# Editing a nanobody against an NTF2 family protein

The target is a nuclear transport factor 2 (NTF2) family protein from Actinomycetes.

Target sequence: MDGSEQANTFFKISQLYARQTQAIDEGDIAQYSNTFALQAVIVNTANNSRLIGRDTIHSVAMDNFVARKAIRLQSRHFMFTPLIRYLDNGLIGASSRVLIMQILRHGFASILASVICDDIIVCGAGHEPTIQFRTISLSG

Starting nanobody: QVQLVESGGGLVQAGGSLRLSCAASGSIFSKFMMGWYRQAPGKQRELVAAISVDGEAYYADSVKGRFTLSRDNAKNTVYLQMNSLKPEDTAVYYCNVPFMDGYWGQGTQVTVSS

Folding the sequences together gives this model.
């Protein structure tokens, strides 16, 4: 893959993450869940729990958003520049740090977590990239 | 690392009570909104109750008046007091910290017999 293709791929993945984090914070759960492949899996490495399939990812994200809205909490997900690895068969590995903040009804902001997202992304020509697997681990 | 540990499930007769606990290890959980979800076999997971760090609570309509959620920030623990239990409350109960993809505990089984 030449440098121009690598730059284009990096741009697409950066845009994927921008859309994803903005969507989850604003409650656009359809846009959030569509950043994942239909049969995507999200794994929490702290306890091996997992979300299997886009519909489950959508349902959990909606429940979480409804819960935050019910108690007037806002989230802010800041996803930092991914480290990209090119894998076989057009798959891409991306490792990113994410800083998650809450905004309370009093206007105070506090840091909730610093996590690492390790993603396997399908990024084919002519298609929007989607996350096939996501592994979440806490840093610290 | 951060871990969520649910406890307090079990078998109880209809009309009885159980108290679930969700203990968080790690320094960050005392600053989180925490929620309880449940999933019965063959059904979708549903939000049962949620509590802010300030103690403000939300309850699903199906449990209002029967369940009470409280928080002990010194112990990094959230409690779900479940009274007047019904067979339809039978489920695995999970605690969760609702950010991006959430942190989920392993779950605790609650079985309510008629």
């Amino acid at each position: 893959m030449d440098g121009s293709e690598q730059a284009n791929t990096f741009f697409k993945i950066s845009q994927l993450y921008a859309r994803q984090t903005q969507a989850i914070d604003e409650g656009d759960i359809a846009q959030y869940s569509n950043t994942f492949a239909l049969q995507a899996v999200i794994v929490n490495t702290a306890n091996n729990s997992r979300l299997i399939g886009r519909d489950t990812i959508h349902s959990v994200a909606m429940d979480n958003f409804v819960a935050r809205k019910a108690i007037r909490l806002q989230s802010r997900h800041f996803m930092f520049t991914p480290l990209i690895r090119y894998l076989d068969n057009g798959l891409i590995g991306a490792s990113s740090r994410v800083l998650i903040m809450q905004i309370l009804r009093h206007g105070f902001a506090s840091i909730l977590a610093s996590v690492i997202c390790d993603d396997i992304i399908v990024c084919g020509a002519g298609h929007e990239p989607t996350i096939q697997f996501r592994t979440i681990s806490l840093s610290g | 690392q951060v871990q969520l540990v649910e406890s307090g499930g079990g078998l109880v007769q209809a009309g009885g009570s159980l108290r679930l606990s969700c203990a968080a290890s790690g320094s960050i959980f005392s600053k989180f909104m925490m929620g309880w979800y449940r999933q019965a076999p063959g059904k979708q997971r549903e939000l049962v109750a949620a509590i802010s760090v300030d103690g403000e609570a939300y309850y699903a309509d199906s449990v209002k008046g029967r369940f009470t959620l409280s928080r002990d920030n010194a112990k990094n623990t959230v409690y779900l007091q479940m009274n007047s239990l019904k067979p339809e409350d039978t489920a695995v109960y999970y605690c969760n910290v609702p950010f991006m993809d959430g942190y989920w505990g392993q779950g605790t089984q609650v079985t309510v017999s008629s």

The target's site includes a helix running through Val60, Asn64 and Ile71, and strands bearing Leu51, Gln102 and Leu112. Numbering is sequential along each chain, rather than by an antibody scheme. All structures and outcomes here are computed, and none is confirmed by experiment.

Each candidate is built on, and compared with, the best design so far, called the template.

## V53P

Is V53P tolerated without loss of affinity? Val53, in the binder's CDR2 loop, has no consistent target contact.

Result: Yes, and predicted affinity even improves, making this the template.

Pro53 rests against target Leu73 and Leu104. Its ring probably suits this hydrophobic patch and may also stiffen the loop.

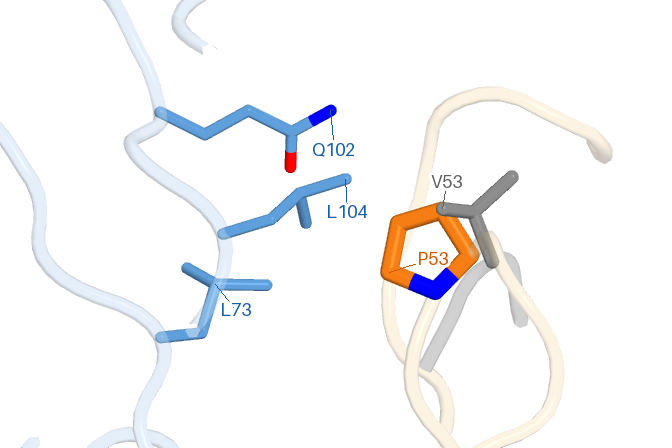
V53P, with the old side chain gray, the new one orange, and target Leu73, Gln102 and Leu104 blue. Dashes in these pictures mark polar contacts in a single prediction; the text counts only contacts that most of the models share.

## M33L/P98L

Keep or cut M33L/P98L? In CDR1, Met33 touches target Ala67, Arg68 and Ile71. In CDR3, Pro98 lies against target Asn64 and hydrogen-bonds to it through the backbone.

Result: Cut; modelled binding worsens.

The nanobody shifts, and both leucines only graze the target. Their branched shapes may fit the helix poorly, though either could be responsible.

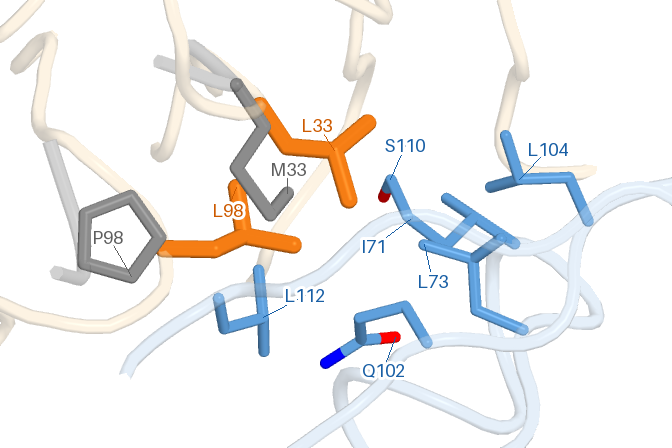
M33L/P98L near target Ile71, Leu73 and Leu112, with the old binder overlaid on the new pose.

## D101S

Is there any binding benefit from D101S? Asp101, in CDR3, sits against target Leu51.

Result: No predicted benefit, and no harm. The template stays.

Ser101 only brushes target Ile42, Asn44, Leu51 and Ile136. Removing a charge from these mostly hydrophobic surroundings is apparently not enough.

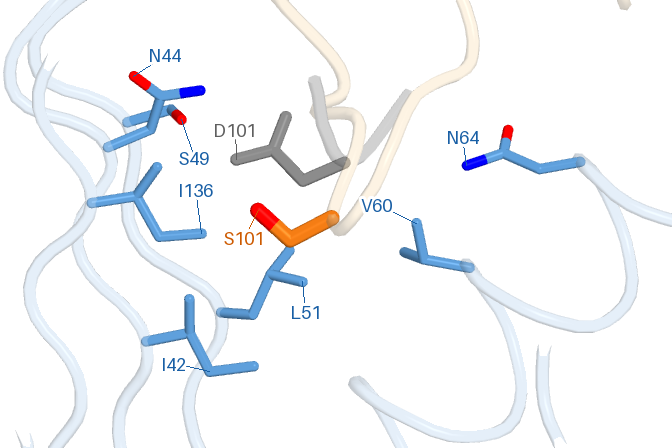
D101S among target Ile42, Asn44, Leu51 and Ile136.

## Y58H/D101L

Does Y58H/D101L make the binder stick better? Tyr58, in CDR2, touches target Ala70, while binder Asp101 meets target Leu51.

Result: Yes, predicted binding improves, and both edits join the template.

His58 keeps the Ala70 contact, and Leu101 nestles against target Ile42, Leu51 and Ile136. Leucine plausibly fills hydrophobic space that serine could not, although the histidine may contribute too.

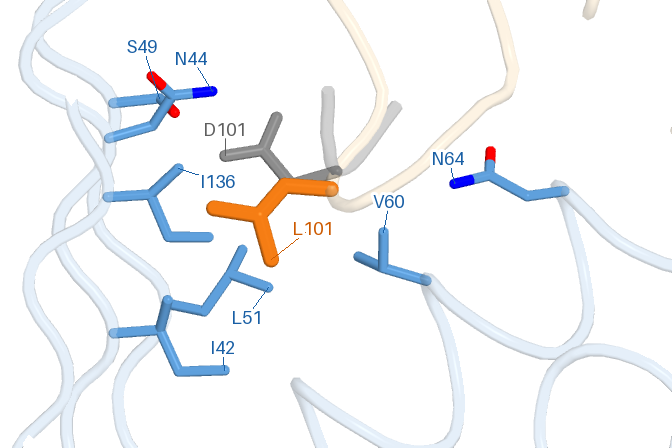
D101L among target Ile42, Leu51 and Ile136.

## F99Q

Can the binder take F99Q without losing affinity? Phe99, in CDR3, contacts target Ile100, Leu112 and Ala113.

Result: Yes, with computed affinity about level. The template keeps Phe99.

Gln99 still touches Leu112 and adds a hydrogen bond to target Gln102, which may offset the lost hydrophobic contact.

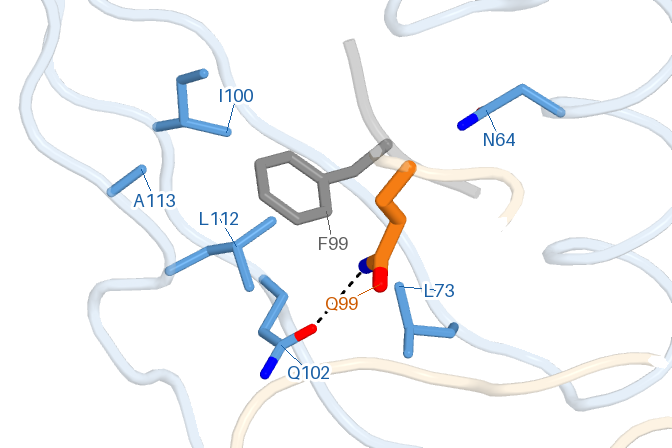
F99Q beside target Ile100, Gln102, Leu112 and Ala113.

## I28E/L101I/G102M

What is the call on I28E/L101I/G102M? Ile28, in CDR1, has no stable contact here. Binder Leu101 touches target Ile42, Leu51 and Ile136, and binder Gly102 skims target Asn64.

Result: Cut; predicted binding weakens.

Glu28 finds no partner. Ile101 moves to target Val115 and Asn44, while Met102 takes over Ile42 and Leu51. Binder Asn96 loses its hydrogen bond to target Asn64, so the rearranged CDR3 may fit less well.

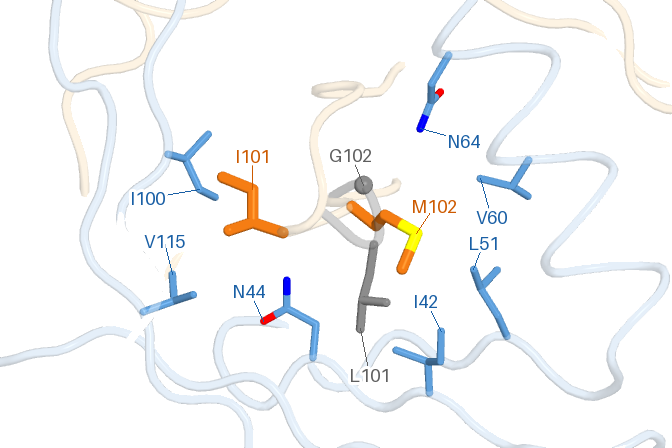
L101I/G102M near target Ile42, Leu51 and Val115, with the old binder overlaid on the new pose.

## P53S/D54Y

Does binding gain anything from P53S/D54Y? Binder Pro53 leans on target Leu73 and Leu104, and its neighbor Asp54 just reaches target Arg105.

Result: Nothing. The pair is a large predicted liability.

The binder repositions, with Ser53 grazing target Ile111 and Tyr54 meeting target Ser110. Losing proline's hydrophobic contacts is a likely cost, but the bulky tyrosine could also drive the shift.

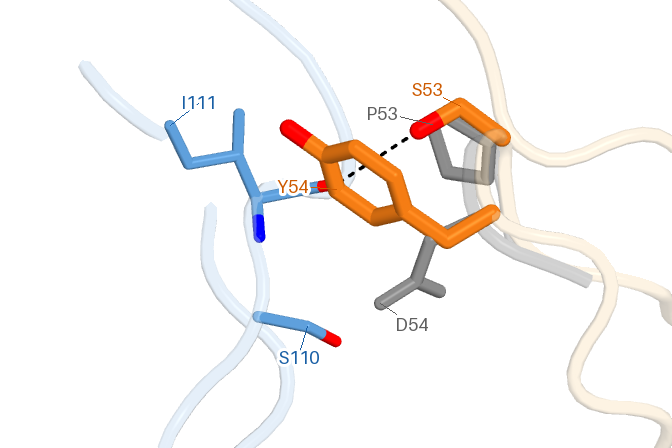
P53S/D54Y near target Ser110 and Ile111, with the old binder overlaid on the new pose.

## K31R/M34I/F99Q

Would K31R/M34I/F99Q tighten the binder's grip? In CDR1, the Lys31 backbone hydrogen-bonds to target Gln102, and Met34 makes no lasting contact. Binder Phe99 touches target Ile100, Leu112 and Ala113.

Result: Yes, modelled binding improves, and all three edits carry forward.

Arg31 keeps the backbone bond and adds contact with target Leu112. Gln99 bonds to target Gln102 and touches Leu73 and Leu112, while Ile34 stays off the interface. Since F99Q alone is neutral, the gain probably needs one or both CDR1 edits.

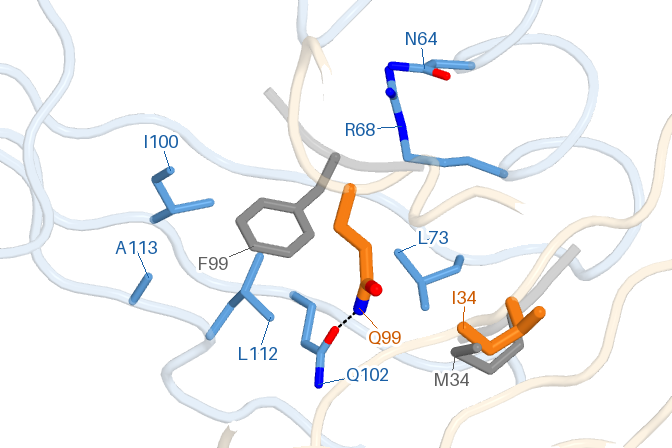
F99Q and M34I, shown with target Leu73, Gln102 and Leu112.

## P98F/L101G

Does affinity survive P98F/L101G? Binder Pro98 sits on target Asn64 and Ala67, with a backbone bond to Arg68. Binder Leu101 contacts target Leu51, Val60 and Ala61, with a backbone bond to Asn44.

Result: No, predicted affinity falls sharply.

Phe98 settles against target Val60, Asp63 and Asn64, while Gly101 hardly reaches the target. Glycine probably leaves leucine's space unfilled, and the aromatic ring may displace the loop.

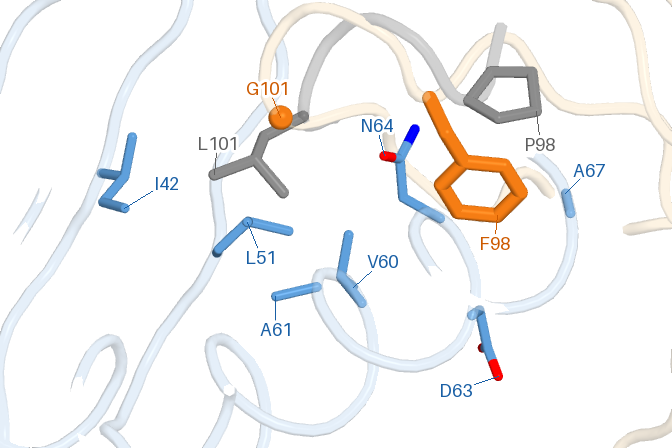
P98F/L101G near target Leu51, Val60, Asp63 and Asn64.

## M33A/S52T

Should M33A/S52T be kept or cut? Binder Met33 spans target Ala67, Arg68, Ile71 and Leu73, while Ser52, in CDR2, lightly touches Ile71.

Result: Keep; computed binding improves, and this becomes the template.

Ala33 makes only faint contact, but Thr52 presses on Ile71, and binder Pro98 gains packing against Arg68. Threonine's extra methyl may suit Ile71 while alanine lets neighbors settle, though neither edit is tested alone.

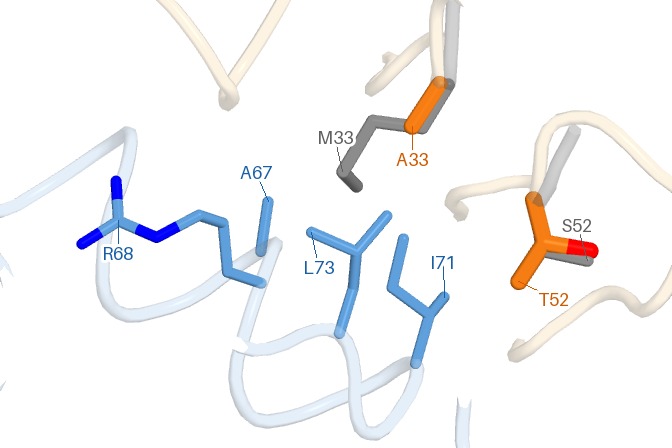
M33A/S52T beside target Ala67, Arg68, Ile71 and Leu73.

## R31Y/G102S

Any benefit from R31Y/G102S? Binder Arg31 lies along target Leu112 and hydrogen-bonds to that residue's backbone. The backbone of binder Gly102 bonds to target Asn47 and Ser49.

Result: None. It is a predicted liability.

Tyr31 retains only the backbone bond to target Gln102, and Ser102 loses glycine's bonds. Tyrosine cannot mimic arginine's flexible, hydrogen-donating tip, and serine may restrict a backbone shape that glycine allows.

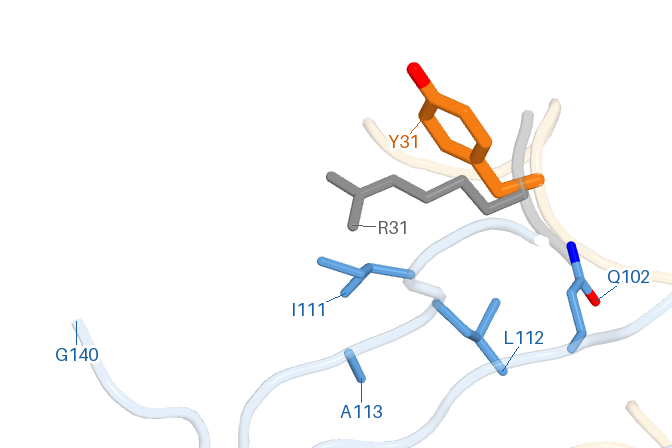
R31Y beside target Gln102, Ile111 and Leu112.

## R31L/P98F/Q99F

Does R31L/P98F/Q99F help the binder hold on? Binder Arg31 and Gln99 both engage target Gln102 and Leu112, while Pro98 fits against target Asn64, Ala67 and Arg68.

Result: No, predicted binding is far worse.

The binder shifts. Leu31 scarcely meets Leu112, Phe98 contacts target Arg68 and Leu73, and Phe99 returns to target Ile100 and Ala113. Phenylalanine at 99 serves in earlier templates, so the other two edits are likelier culprits.

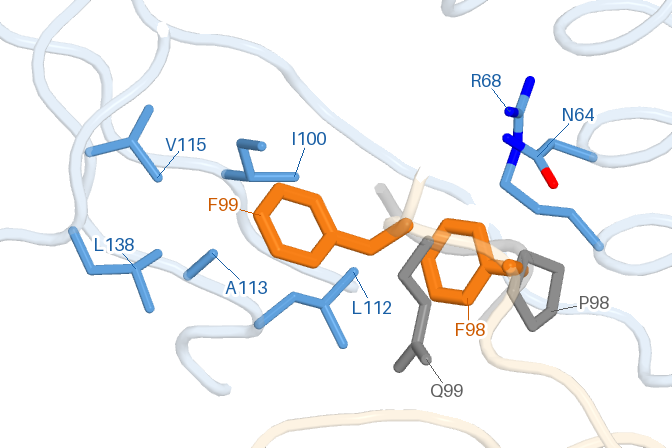
P98F/Q99F near target Asn64, Arg68, Ile100 and Ala113.

## A33F/L101Y

Is A33F/L101Y tolerated? Binder Ala33 grazes target Ile71 and Leu73, and binder Leu101 sits among target Tyr32, Leu51, Val60 and Ala61.

Result: No, expected affinity drops steeply.

The binder cannot be placed reliably, so no contacts explain the result. One or both rings may simply be too large.

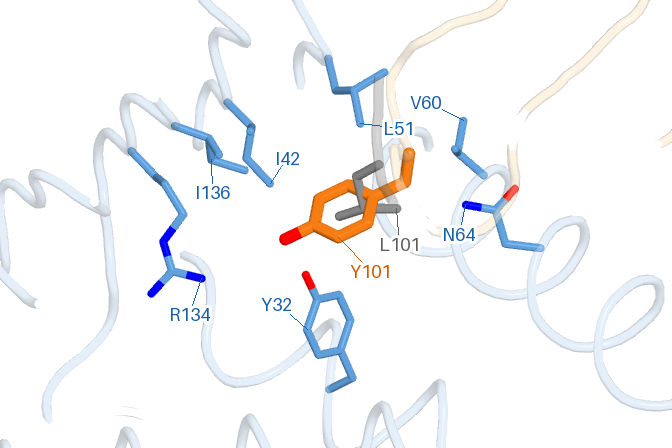
L101Y overlaid on the earlier design's pose, near target Tyr32, Leu51 and Val60.

## A50P/V97A/P98Y

Keep, cut or indifferent on A50P/V97A/P98Y? Ala50, in CDR2, brushes target Ala67 and Ile71, and Val97, in CDR3, brushes target Asn64. Binder Pro98 rests on target Asn64, Ala67 and Arg68.

Result: Cut; modelled binding worsens greatly.

Pro50 touches Ile71, Ala97 has no consistent contact, and Tyr98 meets Arg68 with a backbone bond to Asn64. Losing the compact proline at 98 may disturb CDR3, though the accompanying edits could share the blame.

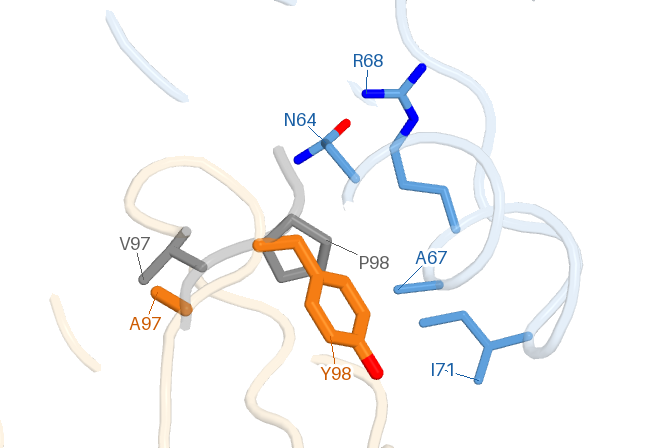
V97A/P98Y beside target Asn64, Ala67, Arg68 and Ile71.

## M100N

Does M100N bring any benefit? Met100, in CDR3, lies against target Ile100, Leu112 and Ala113.

Result: No, it costs predicted affinity, and the template stays.

Asn100 touches target Ile24 and hydrogen-bonds to target Asn64 and Arg68. These bonds apparently fail to repay the loss of methionine's hydrophobic packing.

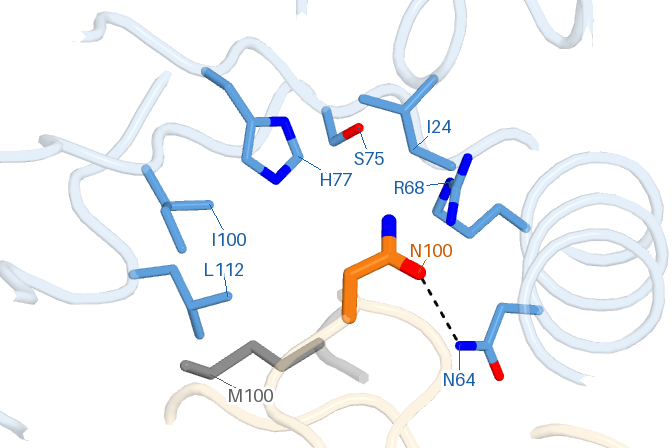
M100N among target Ile24, Asn64, Arg68, Ile100 and Leu112.

## The design with K31R/M33A/M34I/S52T/V53P/Y58H/F99Q/D101L

The best design is the template reached with M33A/S52T. It has a confidently modelled interface and is predicted to bind far better than the starting nanobody.

Final sequence: QVQLVESGGGLVQAGGSLRLSCAASGSIFSRFAIGWYRQAPGKQRELVAAITPDGEAHYADSVKGRFTLSRDNAKNTVYLQMNSLKPEDTAVYYCNVPQMLGYWGQGTQVTVSS

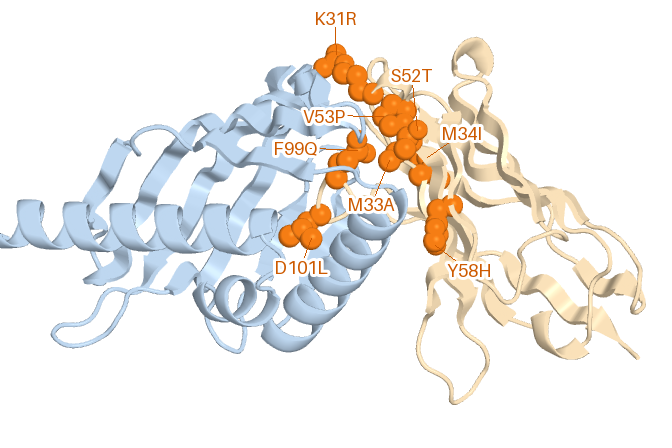
The final complex, with the target pale blue, the binder pale orange and side chains that differ from the start as orange spheres.

## What this target wants

The predictions favor an interface centered on the binder's CDR3: compact Pro98 against the target helix, hydrophobic Met100 and Leu101 on nonpolar patches, and Gly102 making backbone hydrogen bonds. Position 99 accepts either phenylalanine or glutamine.

Elsewhere on the binder, they favor Pro53, the only gain traced to a single edit. Arg31 along target Leu112, and a small Ala33 with Thr52 near target Ile71, are favored within combinations.

They argue against swapping binder Met100 for a short polar residue, or Leu101 for glycine or tyrosine. Every candidate that replaces Pro98 with something bulkier, or replaces Arg31 or Gly102, also fares worse. Apart from M100N, these warnings come from combined edits, so the blame on any one position remains an inference.